Nanobody mutations against an ATP synthase delta/epsilon subunit

The target is the ATP synthase F1 complex delta/epsilon subunit N-terminal domain-containing protein of Candidatus Acetothermia bacterium.

Target sequence: MAGYSLAQMNVRLIGAERQVFSGEATALYAQGTEGWFGILSRHAPAIFALEDAPLRIVTDSGEHVFRVRAGVVHVRRDEVVILADEVSEGA

Starting nanobody, numbered sequentially: QVQLQESGGGLVQPGGSLRLSCAASGDVSSILALGWYRQSPGKQRELVATIFSDGYTHHVYSVKGRFTISRENAKNAWYLQMNSLKPEDTGVYYCHAWLRSGQVSWGQGTQVTVSS

Predicted structure:
């Protein structure tokens, strides 16, 4: 089913000590300080704060789930960068 | 490769102000974002504020309105202006850079002590 995928965005998750994830994604969902939010391709430029929150990155091959402490999500065009103090895998 | 050096720490009374500086050298154009962390005695290190290369900033809740992160492009320098300091702001403050390569860089830290 080539060509049936959603538009992609580039997602990077970088902790205080190393990059934890880098890849193309169709969606990102997280529980921000003001509630759940989602990011799809062509999202307007934005910054979201994550205090201690789950973060879900949806790719064509499946979902990657992380828990992020003291994170900042920076969105610009189709680039999503999450900077975090501490990152763990799984919920 | 990026090297970071902090300065400006010291002893100050509650309600006082300090300005921390972070000087960067090396491949400074590779810096995606720069942040300040602090580590208080007996606590985990915590992110305090971040500034992205496009100028967007974020401050954690406990310092919002009191601390301001900023950048001086001409000097390859970043600052943390700390106003209305409280004893709980005491700690070692670290400059930290996220690089476009996915690598990170840390400074050596500067001590801030808020005590009467």
């Amino acid at each position: 089913m080539a060509g049936y995928s959603l538009a992609q965005m580039n997602v990077r998750l970088i902790g205080a000590e190393r990059q934890v994830f880098s890849g193309e994604a169709t969606a990102l969902y997280a529980q921000g300080t003001e509630g759940w939010f989602g990011i799809l391709s062509r999202h307007a430029p934005a910054i979201f704060a994550l205090e201690d929150a789950p973060l879900r990155i949806v790719t064509d091959s499946g979902e990657h789930v992380f828990r992020v402490r003291a994170g900042v999500v920076h969105v610009r065009r189709d680039e999503v960068v999450i900077l975090a103090d501490e990152v763990s895998e799984g919920a | 490769q990026v090297q970071l050096q902090e300065s400006g720490g010291g002893l100050v009374q509650p309600g006082g102000s300090l300005r921390l500086s972070c000087a960067a050298s090396g491949d400074v154009s590779s810096i995606l974002a720069l942040g300040w962390y602090r580590q208080s005695p007996g606590k985990q290190r915590e992110l305090v504020a971040t500034i992205f290369s496009d100028g967007y900033t974020h401050h954690v809740y406990s310092v919002k309105g009191r601390f301001t992160i900023s950048r001086e492009n001409a000097k390859n320098a970043w600052y943390l202006q700390m106003n209305s300091l409280k004893p709980e702001d005491t700690g070692v403050y670290y400059c930290h850079a996220w690089l476009r390569s996915g690598q990170v860089s840390w400074g050596q830290g500067t001590q801030v002590t808020v005590s009467s």

All structures and effects described here come from computational prediction rather than measurement.

Design 1. T57I, in CDR2, is predicted to be tolerated. The threonine only grazes target I47 and the isoleucine makes no lasting contact, so this position appears to contribute little. The starting nanobody remains the template, the best design so far.

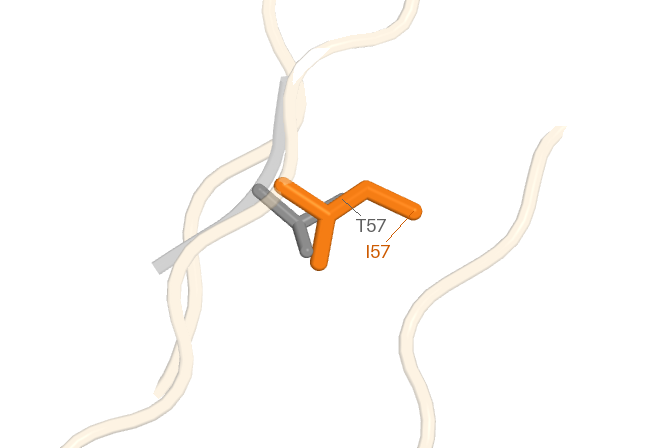
T57I, with no target residue near enough to draw; close-ups show old side chains in gray, new ones in orange and target residues in blue. Throughout, dashed lines are the polar contacts of just the one model drawn; the description keeps to bonds found in a majority of the models.

Design 2. A33V/Y56K/R100L is predicted to be damaging and is dropped. In CDR1, valine rests more fully against target L83, but the CDR2 lysine keeps only target I47 and H74, losing the tyrosine's contact with A46. In CDR3, L100 retains the backbone hydrogen bond to target R12, while G102 loses its backbone pairing with target Q19. No single mutation can be blamed.

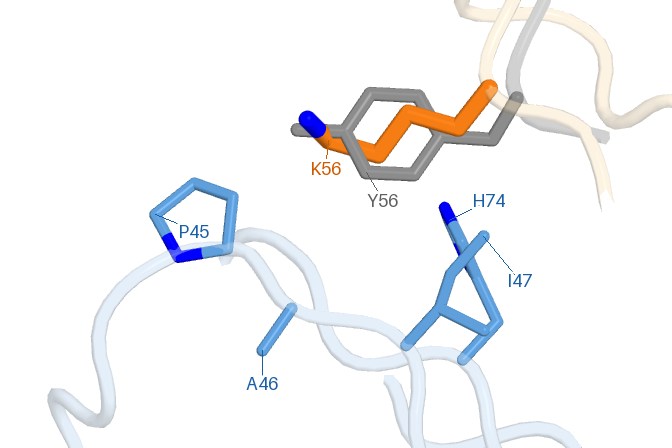
Y56K beside target P45, A46, I47 and H74.

Design 3. D54I/R100N/G102Y is predicted to be severely damaging and is discarded. No reliable binding arrangement emerges. Isoleucine cannot reproduce the aspartate's hydrogen bond to target H74 or its salt bridge to R76, and tyrosine may disturb the CDR3 backbone that bonds to target R12 and Q19.

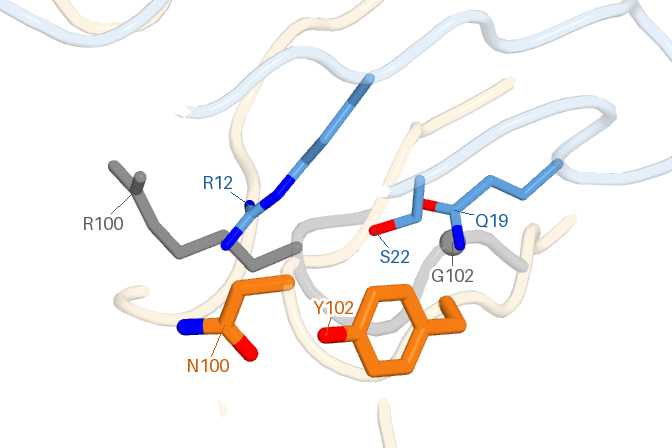
G102Y and R100N with target R12, Q19 and S22.

Design 4. For D54H, the predicted effect is damaging, and the template stands. Histidine still lies against target H74 and R76, but the hydrogen bond and salt bridge are gone. Contact alone apparently does not replace polar pairing here.

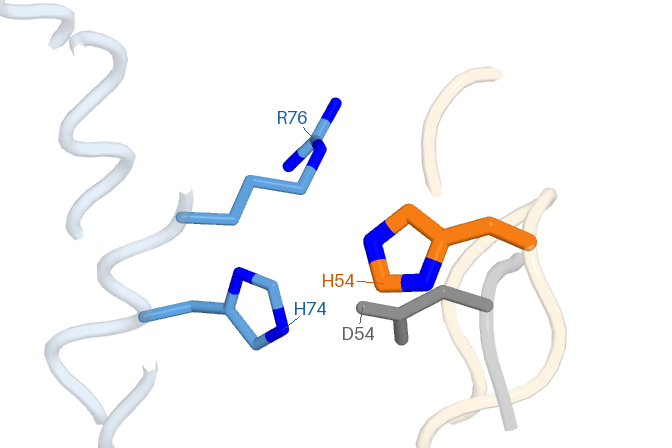
D54H next to target H74 and R76.

Design 5. W98Y is predicted to be tolerated, leaving the template unchanged. Both CDR3 rings cover target I14 and L83. Tyrosine trades a hydrogen bond to the target G15 backbone for one to R12 and reaches V81, while nanobody Y37 and H96 lose packing against target A16. Gains and losses seem to cancel.

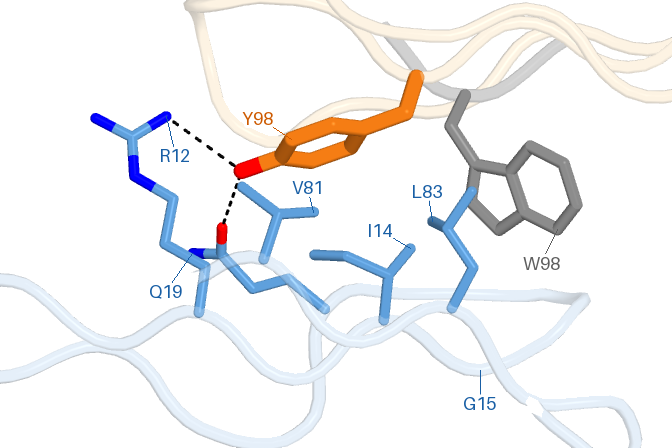
W98Y among target R12, I14, G15, Q19, V81 and L83.

Design 6. V28I/Q103G is predicted to be neutral and is not carried forward. Neither the CDR1 nor the CDR3 position has a persistent target contact before or after mutation, which probably explains the indifference.

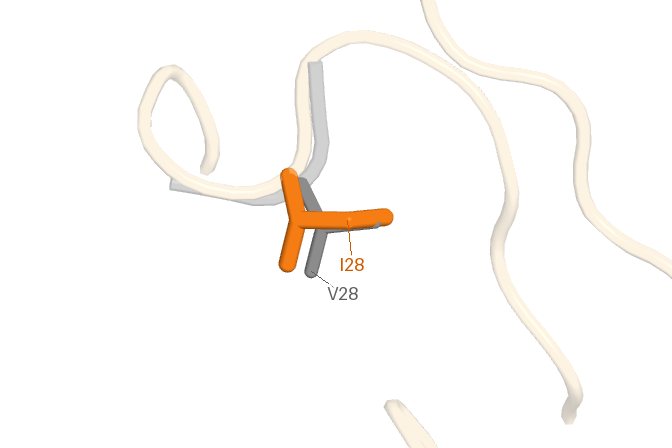
V28I, with no target residue close enough to be drawn.

Design 7. H58L is predicted to be advantageous and becomes the template. The CDR2 histidine touches target A49 and V72, and leucine extends this to I47 and F48, plausibly because an aliphatic side chain suits these nonpolar strands. The framework also adjusts: nanobody Y37 bonds to the target A70 backbone, and Q44 and R45 engage target R69, although R45 gives up its salt bridge to E17.

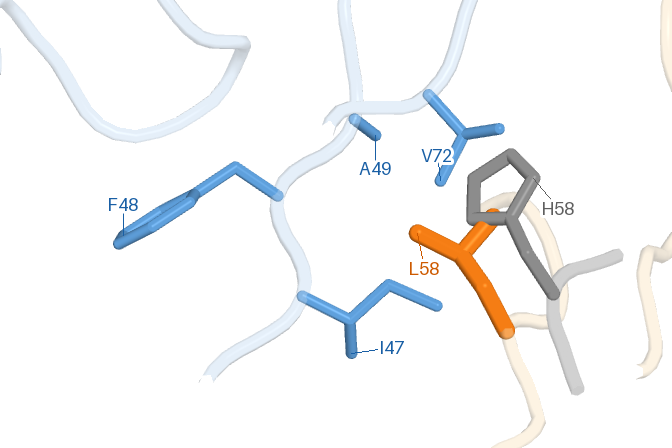
H58L against target I47, F48, A49 and V72.

Design 8. V104T is predicted to be strongly damaging and is set aside. The CDR3 valine sits against target A16 and E17, whereas threonine, similar in shape but polar, finds no stable contact. The nanobody shifts, and its framework loses contacts with target A70 and D85. In this template, the valine may help hold the orientation.

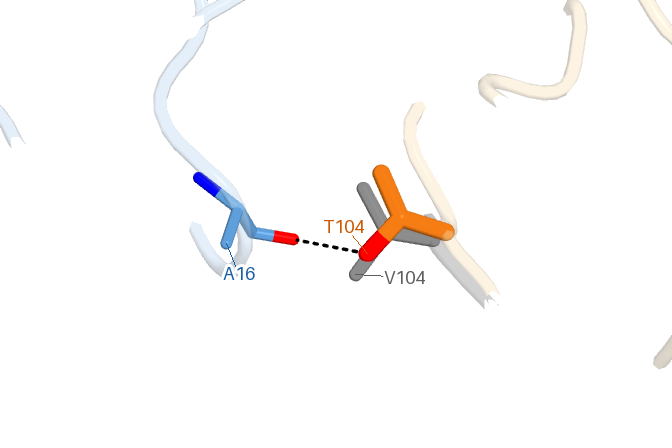
V104T near target A16, with the template superposed on the new pose.

Design 9. Prediction marks F52Y/D54N as highly damaging, so it is not kept. The CDR2 phenylalanine spans target I47, V72, H74 and L83, but tyrosine retains only V72 and L83. Asparagine loses the hydrogen bond to target H74 and merely brushes I47. Both positions thus let go of H74, though their effects cannot be separated.

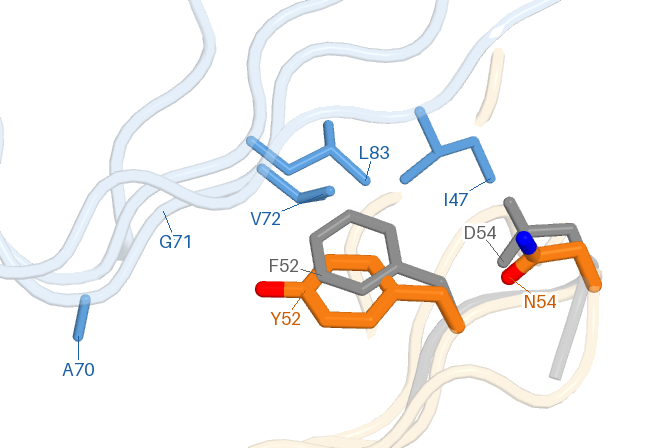
F52Y/D54N with target I47, A70, G71, V72 and L83, the template superposed on the new pose.

Design 10. D54S is predicted to be damaging, and the template is retained. Serine preserves the hydrogen bond to target H74, and nanobody F52 even gains target V81, so the contacts do not explain the result. Removing a negative charge near target R76 might contribute in this background.

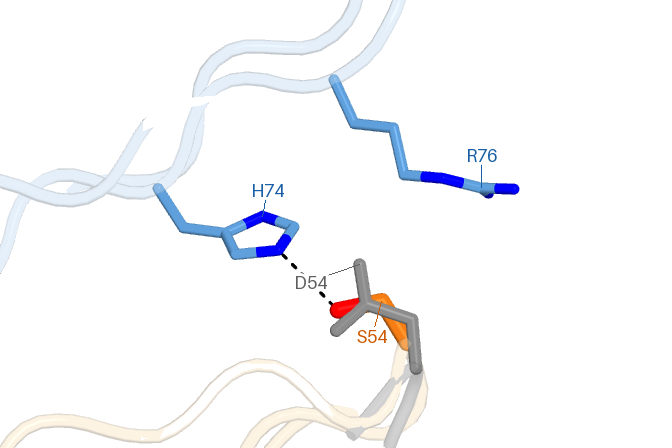
D54S beside target H74 and R76.

Design 11. W98Y/S101G/V104G is predicted to be severely damaging and is abandoned. The complex can no longer be modelled with confidence. Since W98Y was tolerated in the starting nanobody, suspicion falls on the glycines, which may loosen CDR3. S101 only skims target R12, but V104G removes the side chain that meets target A16 and E17.

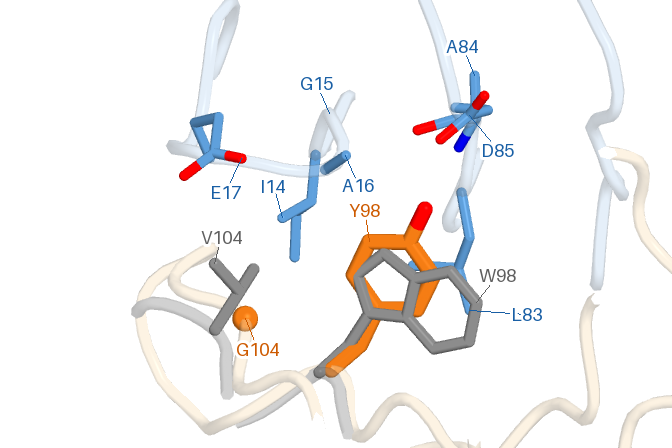
W98Y and V104G laid onto the template's pose, with target I14, G15, A16, E17, L83, A84 and D85.

Design 12. Y56W/L58M/S101Y has a strongly damaging predicted effect and is not adopted. The nanobody moves, and none of the new side chains settles on the target. Position 56 loses target P45 and H74, and position 58 loses I47, F48, A49 and V72. The larger rings may be hard to accommodate, but neither is tested alone.

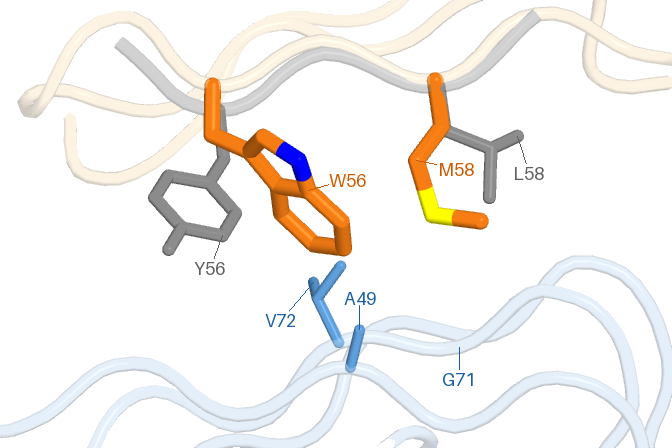
L58M and Y56W with target A49, G71 and V72, the template superposed on the new pose.

Design 13. G102P is predicted to be highly damaging and is dropped. Glycine lightly touches target R12, I14, R18 and Q19. Proline presses against Q19, but nanobody H96 and Y37 lose their hydrogen bonds to the backbone of target A16 and A70, respectively. The rigid proline may force an unsuitable CDR3 conformation.

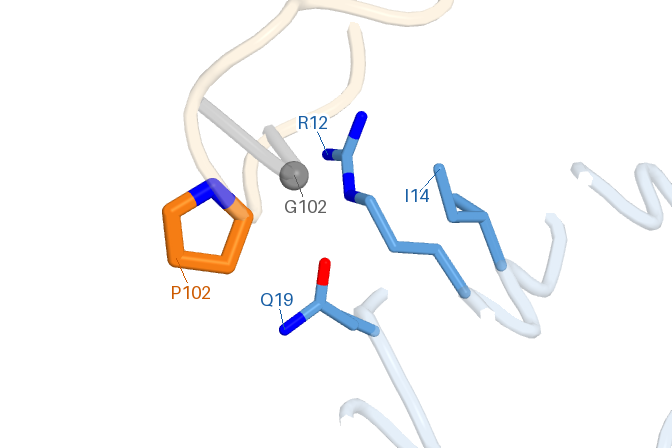
G102P near target R12, I14 and Q19.

Design 14. Y56M/W98A/L99Q is predicted to be advantageous and replaces the template. Flexible methionine adds target A46 and I47 to the P45 and H74 contacts made by tyrosine. Alanine still meets target I14 and L83, suggesting that a large ring is dispensable at 98, and position 99 stays peripheral. Nanobody F52 gains target V81 but loses V72. The benefit cannot be assigned to any one mutation.

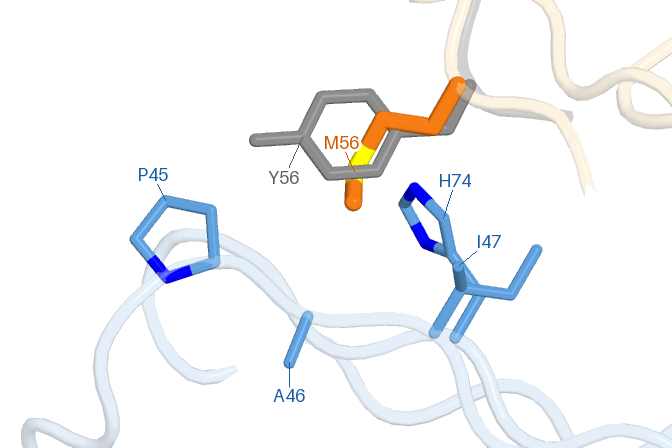
Y56M against target P45, A46, I47 and H74.

Design 15. D54S/V104T is predicted to be advantageous and becomes the template, although each mutation alone was damaging earlier. Serine gives up the salt bridge to target R76 but stays against it and keeps the hydrogen bond to H74. Threonine now hydrogen-bonds to the backbone of target A16 and E17, and nanobody H96 regains its bond to A16. The reversal may reflect the mutations of design 14, perhaps room freed by W98A, or the pairing itself.

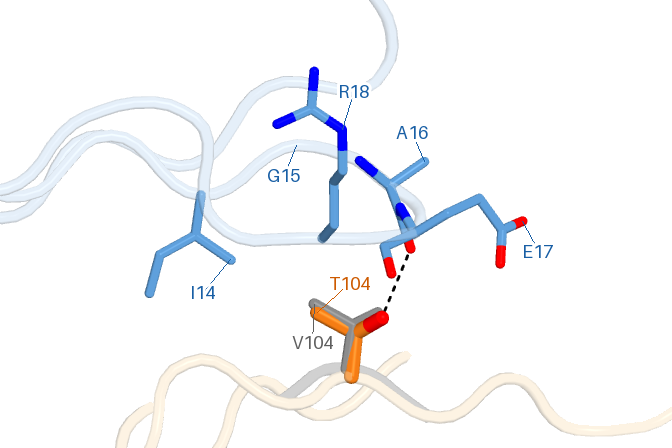
V104T alongside target I14, G15, A16, E17 and R18.

Design 16. T50V/F52L is predicted to be severely damaging and is discarded. The prediction yields no dependable complex. In the template's CDR2, T50 touches target V72, and F52 covers target I47, V72, H74, V81 and L83. Leucine may be too small for that patch, though the loss of the threonine hydroxyl could also matter.

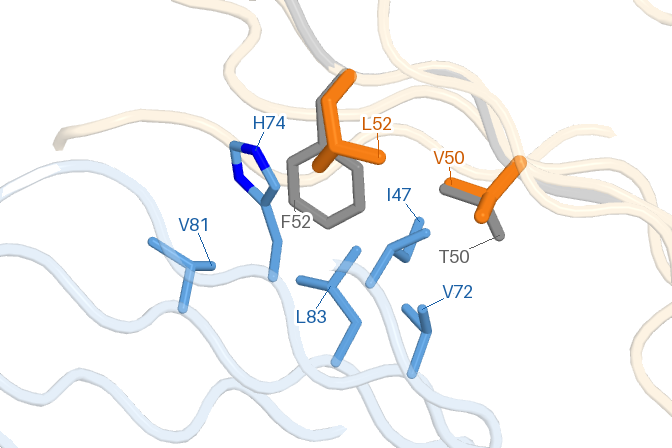
F52L and T50V with target I47, V72, H74, V81 and L83.

Design 17. For M56F/L58D, too, the predicted effect is severely damaging, and the template stands. No credible pose is found. Aspartate would put a charge on the nonpolar surface of target I47, F48, A49 and V72, a likely liability. Phenylalanine may also follow target P45 to I47 less well than methionine does.

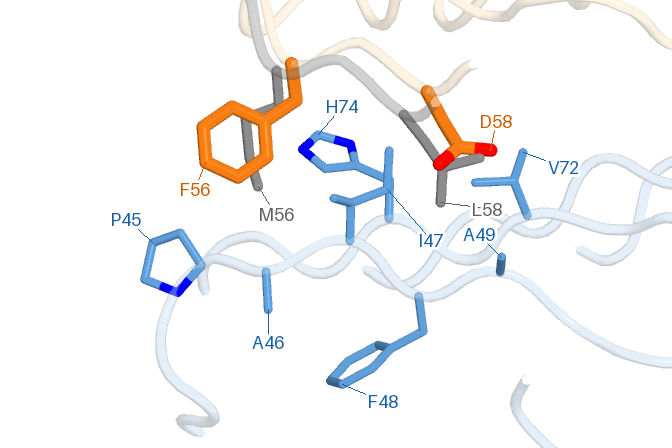
M56F and L58D with target P45, A46, I47, F48, A49, V72 and H74.

Design 18. F52Y/L58G/R100Q is predicted to be damaging and is not kept. Tyrosine preserves most of the ring's packing and adds hydrogen bonds to the backbone of target V72, V81 and L83. Glutamine retains the backbone bond to target R12. Glycine, however, only grazes target I47 and V72, so the missing leucine side chain is a plausible, though unisolated, cause.

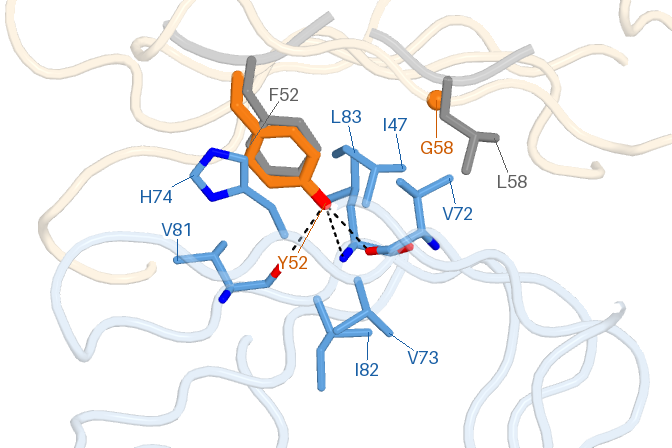
F52Y and L58G with target I47, V72, V73, H74, V81, I82 and L83.

Design 19. T50R is predicted to be strongly damaging and is dropped. Arginine leaves target V72 for L83, while nanobody Q44 and R45 lose their hold on target R69. A long, charged side chain probably fits poorly on this hydrophobic face and displaces the framework.

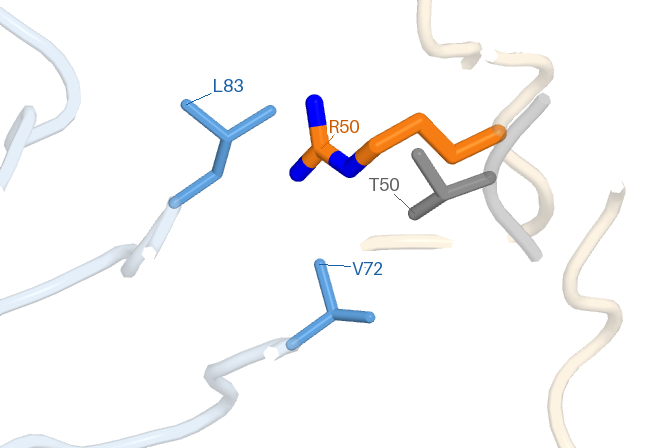
T50R near target V72 and L83.

The best overall is design 15, which carries D54S/Y56M/H58L/W98A/L99Q/V104T. It is predicted to be far better than the starting nanobody, with a confidently modelled interface.

Final sequence: QVQLQESGGGLVQPGGSLRLSCAASGDVSSILALGWYRQSPGKQRELVATIFSSGMTLHVYSVKGRFTISRENAKNAWYLQMNSLKPEDTGVYYCHAAQRSGQTSWGQGTQVTVSS

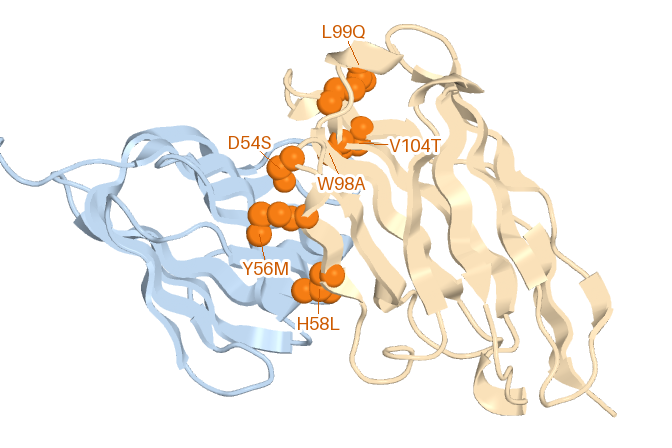
The whole final complex, with the target in pale blue, the nanobody in pale orange and side chains that differ from the start as orange spheres.

The predictions favor a nanobody whose CDR2 covers the target's hydrophobic strands: phenylalanine at 52 over target I47, V72, V81 and L83, leucine at 58 over I47 to A49, methionine at 56 along P45 to I47, and a compact threonine at 50. Position 54 favors a small hydrogen-bonding partner for target H74, aspartate or serine depending on the background. Framework Q44, R45 and L47 add contacts with target R69, A70 and D85.

In CDR3, the favored arrangement bonds H96, T104 and the adjoining W106 to the backbone of the target's A16 loop, and the backbone of residue 100 to target R12. Position 98 can be small, and glycine is best kept at 102. Threonine at 104 is favored only alongside the other retained mutations, with valine preferred earlier. The predictions argue against arginine at 50, histidine at 54 and proline at 102 and, less directly, against charge or glycine at 58 and a smaller residue at 52.